# A helical minibinder against a bacterial anti-sigma factor antagonist

The target, an anti-sigma factor antagonist (possibly one domain of the full protein): MNLTIEPRESHVLARIEDTRLDALSAPDFKARMAGALTGSAPKVVLDLSPVSFIDSAGLASILSLVKGLPEGGDLRIAGARDAVRAVFRLTRLDKVLALHDTVEDAVAAVEAR

The starting binder, 66 residues long: SPFNEEERRRLRRRLEIVQDLMEEVIYRILFGDRDGDEEEEEEDERMFMRLMDIMDRLLEMIERLQ

A model of the two together, with the target as the first chain:
């Protein structure tokens, strides 16, 4: 899958450059995020703005990422479009994960902590 | 139709029950006791995926009654 990971001073910015996060792409997403987040308690901003489709395997991969974060780590979702945002609402993941309209909003929330 | 409206209400109640179960499964995945039991973790993930399938089917049925 096409995934951009940019370490920054306050956070790790990850962007899924594909339109789908599904059973075909989720294993690679998990592996690449796990490899990138091996340091101290990372603050992760996951930019889903290019993503127009996510299935149960895609959601499970995000849950696996959150579960694997060390103490003090955090995951925030940025840029989820209407269809993807509806899936977060349907599953009530929006009650557990912070959803932000933009990467800017998510980064600001990380930095205010 | 009154029949369709009643059936839609029944299906929406079922959807709410499934959403409550999904929330519980998500809580177990994220915050449940971790002792490295891979079988329990795989079972929770399978339940998450099964509940997603059920929700998708309920939504399709509700849409067909509109």
């Amino acid at each position: 899958m096409n995934l951009t990971i940019e370490p920054r001073e306050s956070h790790v910015l990850a962007r899924i450059e594909d339109t789908r996060l599904d059973a075909l792409s989720a294993p690679d997403f998990k592996a690449r995020m796990a490899g990138a987040l091996t340091g101290s308690a990372p603050k992760v901003v996951l930019d889903l703005s290019p993503v127009s489709f996510i299935d149960s395997a895609g959601l499970a991969s995000i849950l696996s990422l959150v579960k694997g974060l060390p103490e003090g780590g955090d995951l925030r979702i940025a840029g989820a479009r209407d269809a993807v945002r509806a899936v977060f609402r349907l599953t009530r993941l929006d009650k557990v994960l912070a959803l932000h309209d933009t990467v800017e909003d998510a980064v600001a929330a990380v930095e205010a902590r | 139709s009154p029949f369709n409206e009643e059936e839609r209400r029944r299906l929406r109640r079922r959807l709410e029950i499934v959403q409550d179960l999904m929330e519980e499964v998500i809580y177990r995945i994220l915050f449940g006791d971790r002792d490295g039991d891979e079988e329990e973790e795989e079972e929770d993930e399978r339940m998450f995926m099964r509940l997603m399938d059920i929700m998708d089917r309920l939504l399709e049925m509700i849409e067909r009654l509109q």

The site comprised two mostly helical stretches of the target, S56 to K67 and R89 to V96. Target L59, L63, V66, L90, L93 and V96 offered hydrophobic surface, while K67, K95 and the loop residue R92 carried positive charge. The binder met them with two helices joined by a loop.

Every statement about binding here comes from a computed assessment of a predicted structure, and nothing was measured. Each design was compared with the parent sequence, meaning the best one up to that point.

## Around target L90, T91 and the basic residues

The first design was M55L/L59Q, in the binder's second helix. M55 had rested against target L90 and T91, and binder L59 against L90. Predicted binding improved, and this became the parent sequence. L55 kept both contacts, Q59 only grazed L90, and binder Q19 gained a hydrogen bond to target R92. Leucine may fill this spot with less flexibility to lose than methionine, though the two mutations were not separated.

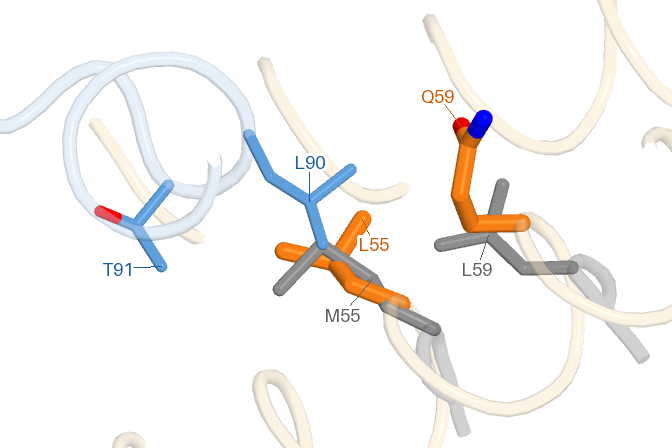
M55L/L59Q beside target L90 and T91, with old side chains in gray, new ones in orange and target residues in blue. Here and below, any dashes link polar atoms that lie close in one sampled model; the text follows the consensus of the predictions, so the two can differ.

D20R/E41A replaced two binder acids that formed salt bridges, D20 with target R92 and E41 with target K67. Predicted binding was unchanged. R20 found no stable partner and A41 hardly reached K67, so these bridges probably contributed little, as is common for charge pairs exposed to water.

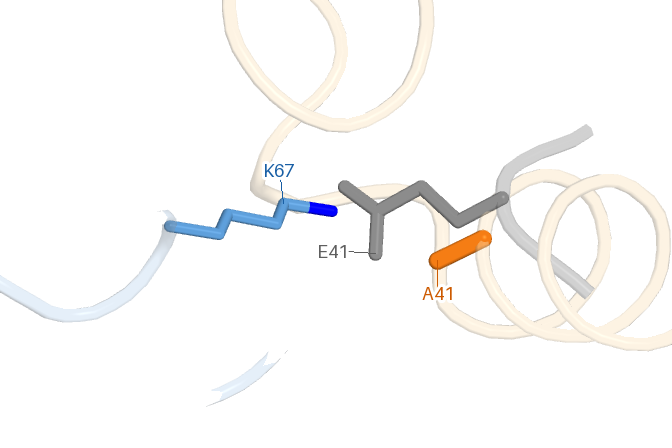
E41A next to target K67.

In M22N/E45V, the binder's M22 had leaned on target T91, while E45 had no consistent contact in the parent sequence. The pair improved predicted binding and was carried forward. N22 hydrogen-bonded to the T91 backbone, V45 brushed target A60, and binder L30 regained a contact with target V96. Either the new polar contact or the less charged surface near A60 could have helped.

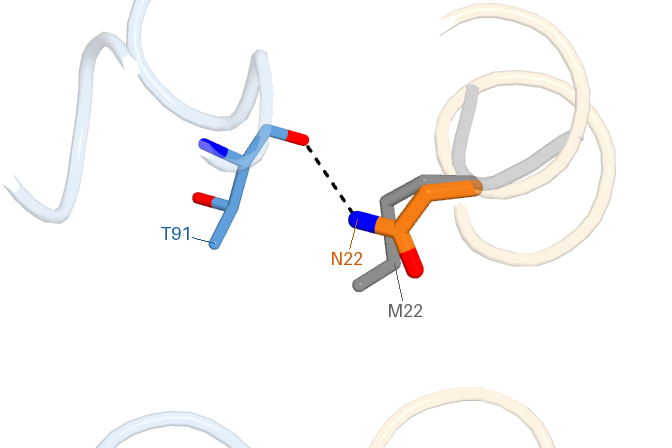
M22N next to target T91.

## The first helix along target L63 and V96

Y27A removed a binder ring that lay against target V96. It made no difference to predicted binding. A27 lost the contact, while binder E23 picked up a salt bridge to target K95 and binder I29 met target L63. The tyrosine appeared dispensable.

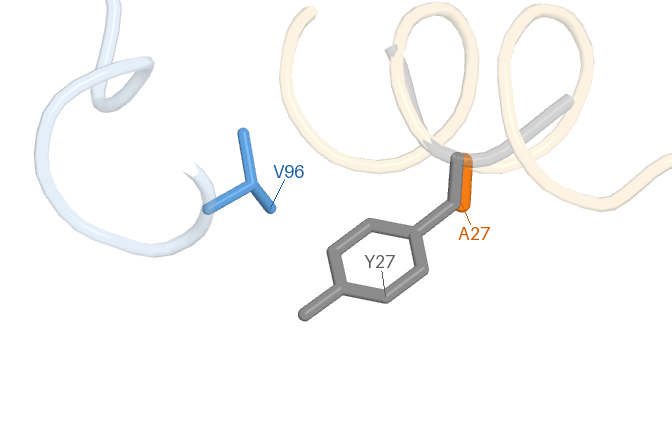
Y27A next to target V96.

L30Y/M49I altered both binder helices. L30 had sat among target L63, V66, K67 and V96, and M49 had covered target S56, A57 and A60. Predicted binding was sharply reduced. Y30 retained only V66 and V96, I49 only A60, and binder I26 came away from L63, although I29 reached it. Tyrosine may be too bulky for the leucine's niche, but M49I could share the responsibility.

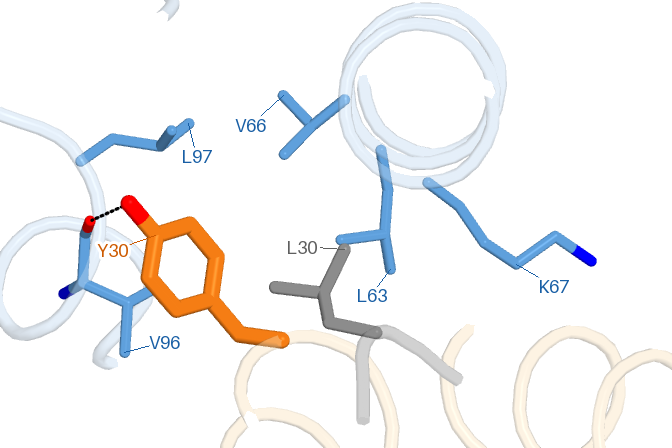
L30Y among target L63, V66, K67, V96 and L97.

I26K put a charge where the binder's isoleucine contacted target L63, L93 and V96. This single mutation greatly reduced predicted binding. K26 still touched L63 and L93 and hydrogen-bonded to the backbone of target T91 and R92, but it lost V96, and binder N22 lost its bond to T91. The new bonds probably could not repay the cost of taking a charge out of water and placing it in a hydrophobic patch.

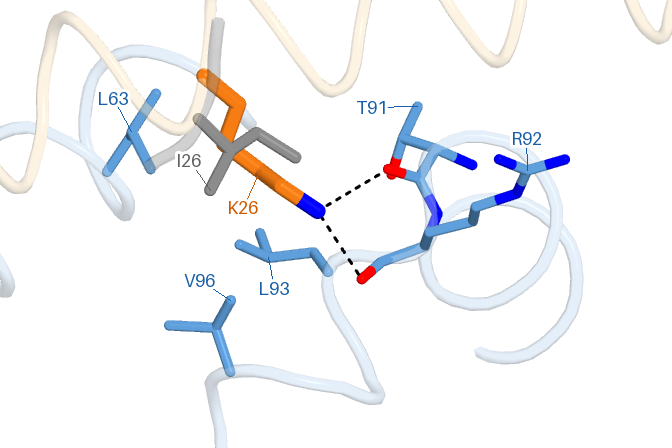
I26K with target L63, T91, R92, L93 and V96.

Y27L offered an aliphatic replacement for the binder tyrosine resting on target V96. Predicted binding stayed level. L27 made only a glancing contact with V96, which, as with alanine, suggested a peripheral position.

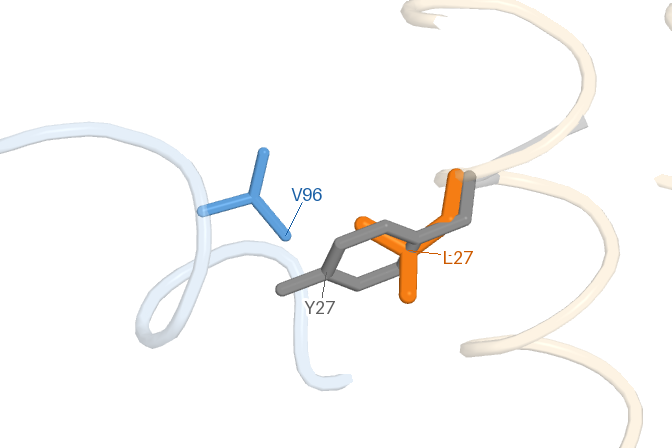
Y27L next to target V96.

## The second helix, from target S56 to L90

E41K/M49I reversed the charge of binder E41, then only lightly touching target K67, and replaced the methionine spanning target S56, A57 and A60. Predicted binding was reduced. K41 stayed at the fringe of K67, and I49 kept S56 and A60 but not A57. Repulsion between the lysines or a poor fit of the β-branched isoleucine could be responsible, and the contacts did not settle which.

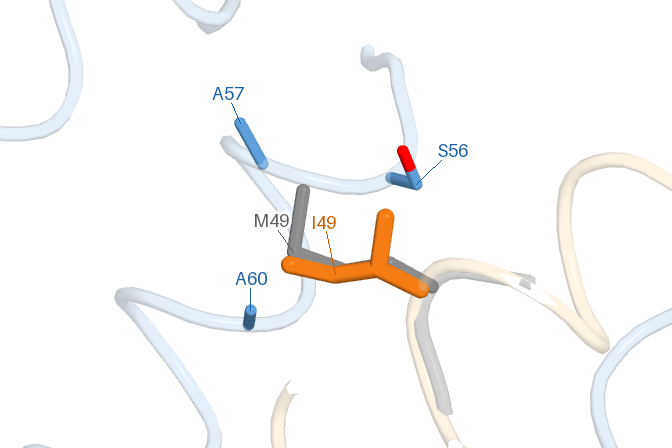
M49I beside target S56, A57 and A60.

F48W/L55F enlarged two binder residues: F48, which lay against target L59, A60 and L63, and L55, against target L90 and T91. A large reduction in predicted binding followed. The binder could no longer be placed reliably, so no new contacts could be assigned. One or both rings may have exceeded the available space.

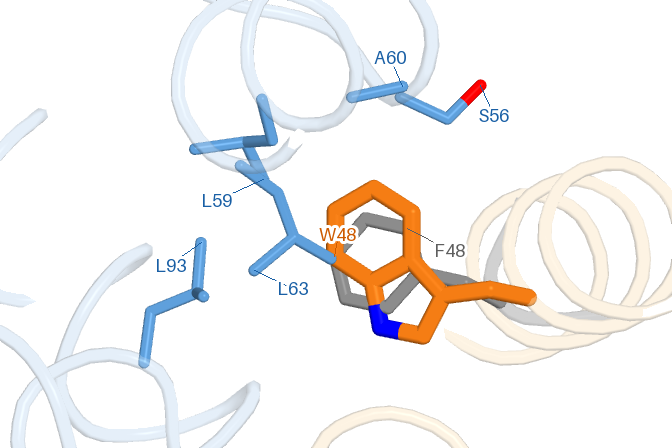
F48W with target S56, L59, A60, L63 and L93.

L58I exchanged isomers at a binder position with no lasting target contact. Predicted binding did not move. I58 also stayed clear of the target, which probably explains the tolerance.

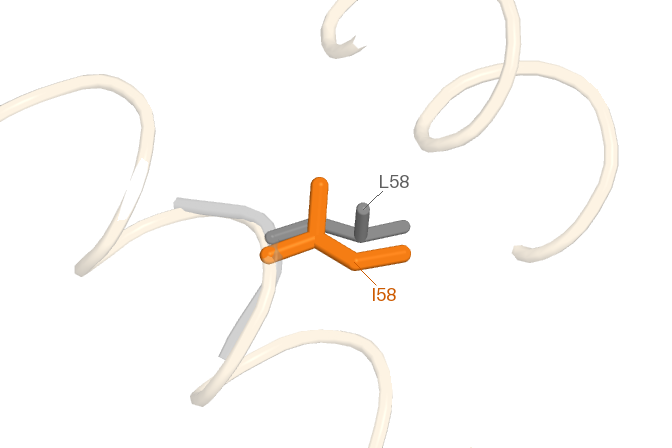
L58I, with no target residue near enough to be drawn.

M52V shortened a binder side chain that reached target D55, S56, L59 and T91. Predicted binding improved, making this the new parent sequence. V52 gave up D55 and kept the other three, while binder F48 gained target L93 and binder I29 gained target L63. The compact valine may have let neighbouring hydrophobic residues settle more closely onto the target.

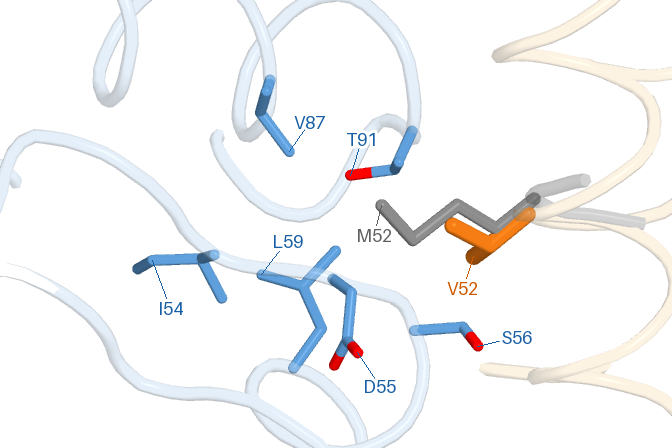
M52V among target I54, D55, S56, L59, V87 and T91.

## The binder loop near target K67

R34E/M47E introduced acids in the binder's loop and second helix, where neither old residue held a steady contact. Predicted binding was unchanged. Neither glutamate engaged the target, so a negative charge in the general vicinity of target K67 did not seem enough to help.

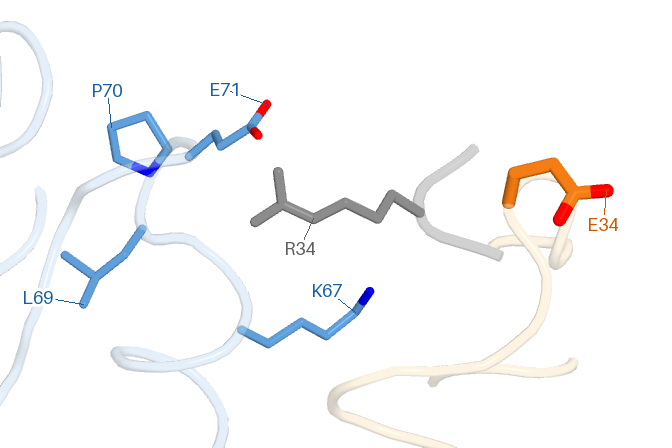
R34E with target K67, L69, P70 and E71.

D33S/R34K changed adjacent binder loop residues, both without a regular partner on the target. This too left predicted binding where it was. S33 and K34 remained unengaged, consistent with a loop that mainly connects the helices.

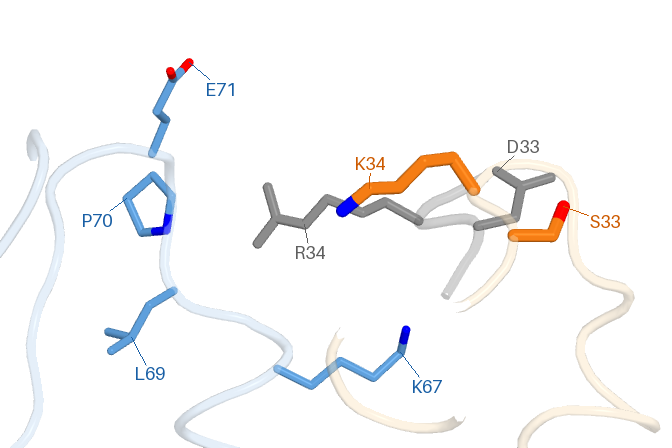
D33S/R34K with target K67, L69, P70 and E71.

## The two ends of the site, target L90 and S56

Y27M/L55Y replaced the binder's Y27, on target V96, and L55, on target L90 and T91. Predicted binding was strongly reduced. M27 kept V96, but Y55 lost T91, binder L15 and Q59 both left L90, and binder I29 left target K67. Since position 27 had tolerated alanine and leucine, the likelier cause was the ring at 55 prying the binder away from L90, though it was not tested alone.

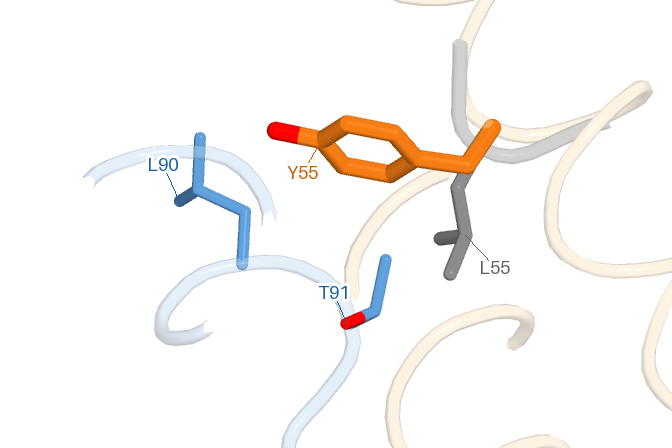
L55Y beside target L90 and T91.

Q59M made the binder residue adjoining target L90 hydrophobic again. There was no appreciable change in predicted binding. M59 kept the L90 contact, while binder I29 and E41 lost their interactions with target K67. Extra hydrophobicity seemed to offer little at this edge.

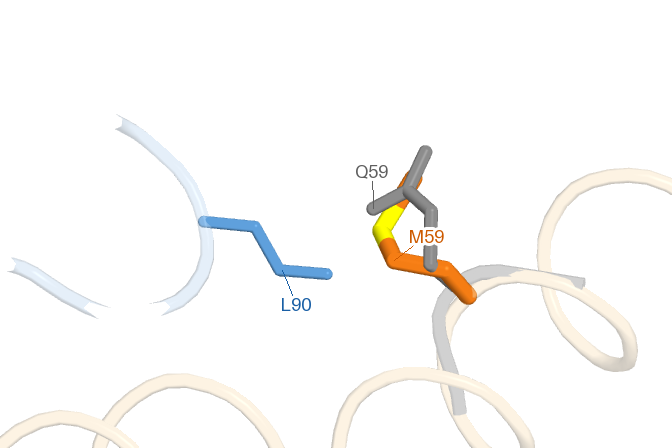
Q59M next to target L90.

M49K placed a charge on the binder side chain that covered target S56, A57 and A60. Predicted binding held steady. K49 kept S56 and A60, and binder R34 drew near the like-charged target K67. Lysine's unbranched stem can probably stand in for methionine while its tip stays in water. Losing A57 was therefore unlikely to explain the earlier M49I results by itself.

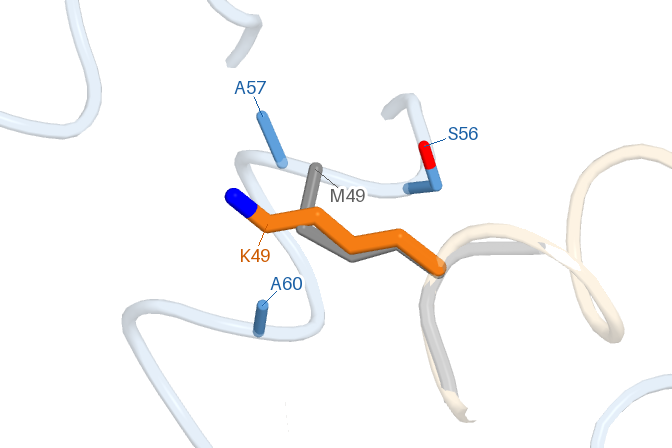
M49K beside target S56, A57 and A60.

## The centre of the site, target L59 and T91

N22Y/F48S replaced the binder asparagine bonded to the target T91 backbone and the phenylalanine contacting target L59, A60, L63 and L93. Predicted binding was severely reduced, and the model gave no trustworthy arrangement of the complex. Serine would leave the hydrophobic centre uncovered and tyrosine could crowd T91, but their effects could not be separated.

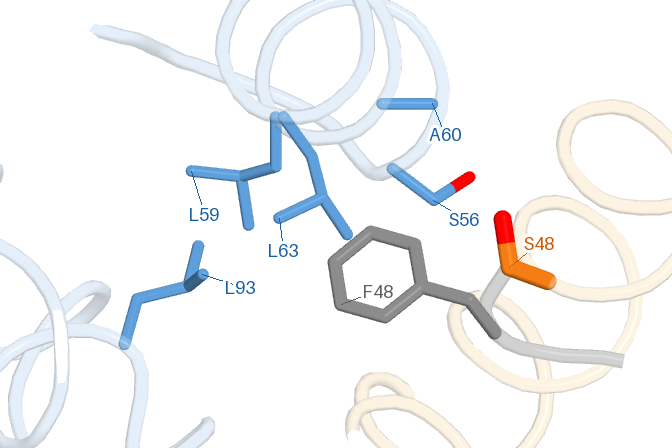
F48S, with the variant laid onto the earlier design's pose, beside target S56, L59, A60, L63 and L93.

N22A/D56T removed the same amide from beside the target T91 backbone and changed binder D56, which only skimmed target L90. Predicted binding was unchanged. A22 made slight contact with T91, as T56 did with L90. The hydrogen bond thus appeared optional, and a small side chain at 22 may matter more.

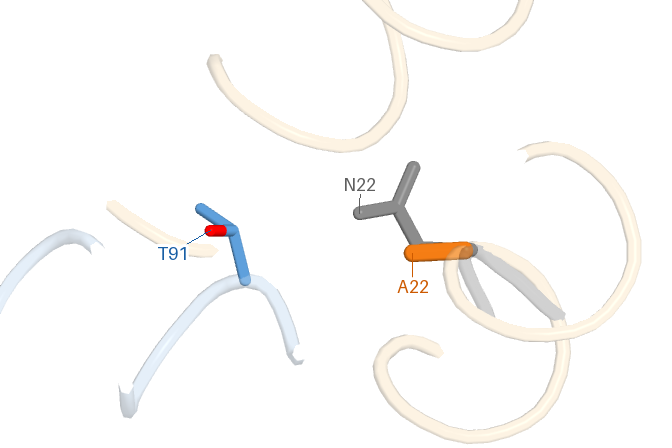
N22A next to target T91.

## What the target wants from a binder

The best design carried M22N, E45V, M52V, M55L and L59Q. Its predicted binding was greatly improved over the start, and its interface was modelled with confidence.

Its sequence: SPFNEEERRRLRRRLEIVQDLNEEVIYRILFGDRDGDEEEEEEDVRMFMRLVDILDRLQEMIERLQ

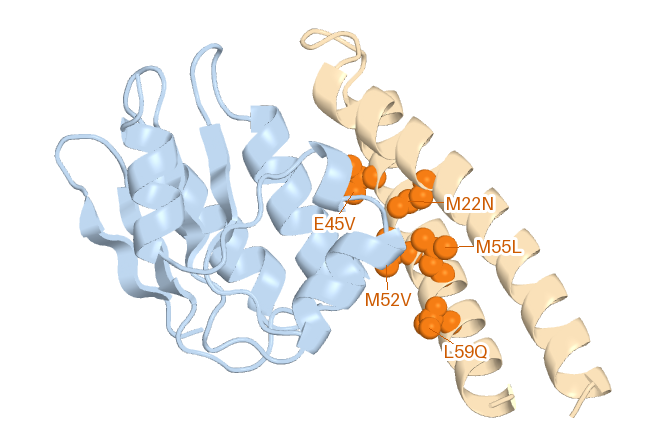
The final complex, with the target in pale blue, the binder in pale orange and side chains that differ from the start as orange spheres.

The predictions favor a closely fitted hydrophobic core. Binder I26, L30 and F48 converged on target L63, with I26 and F48 also reaching L93, and I26 and L30 reaching V96. Binder V52 and L55 covered target L59, T91 and L90 between them. The clearest evidence, from single mutations, favors a hydrophobic residue over lysine at 26 and valine over methionine at 52. Paired mutations suggest keeping leucine at 30 and 55, phenylalanine at 48, and a small residue such as asparagine or alanine at 22.

Around that core, binder Q19 hydrogen-bonded to the target L90 backbone, D53 bonded to target S56, and E23 paired with target R92, although none of these was mutated. The salt bridges from binder D20 and E41 appeared expendable, and binder positions 27, 33, 34, 47, 56, 58 and 59 accepted substitutions. Position 49 took either methionine or lysine.

The predictions argue against burying a charge at binder position 26. With less certainty, because the mutations came in pairs, they also disfavor larger aromatic residues at 22, 30, 48 and 55, serine at 48, isoleucine at 49, and lysine at 41 facing target K67.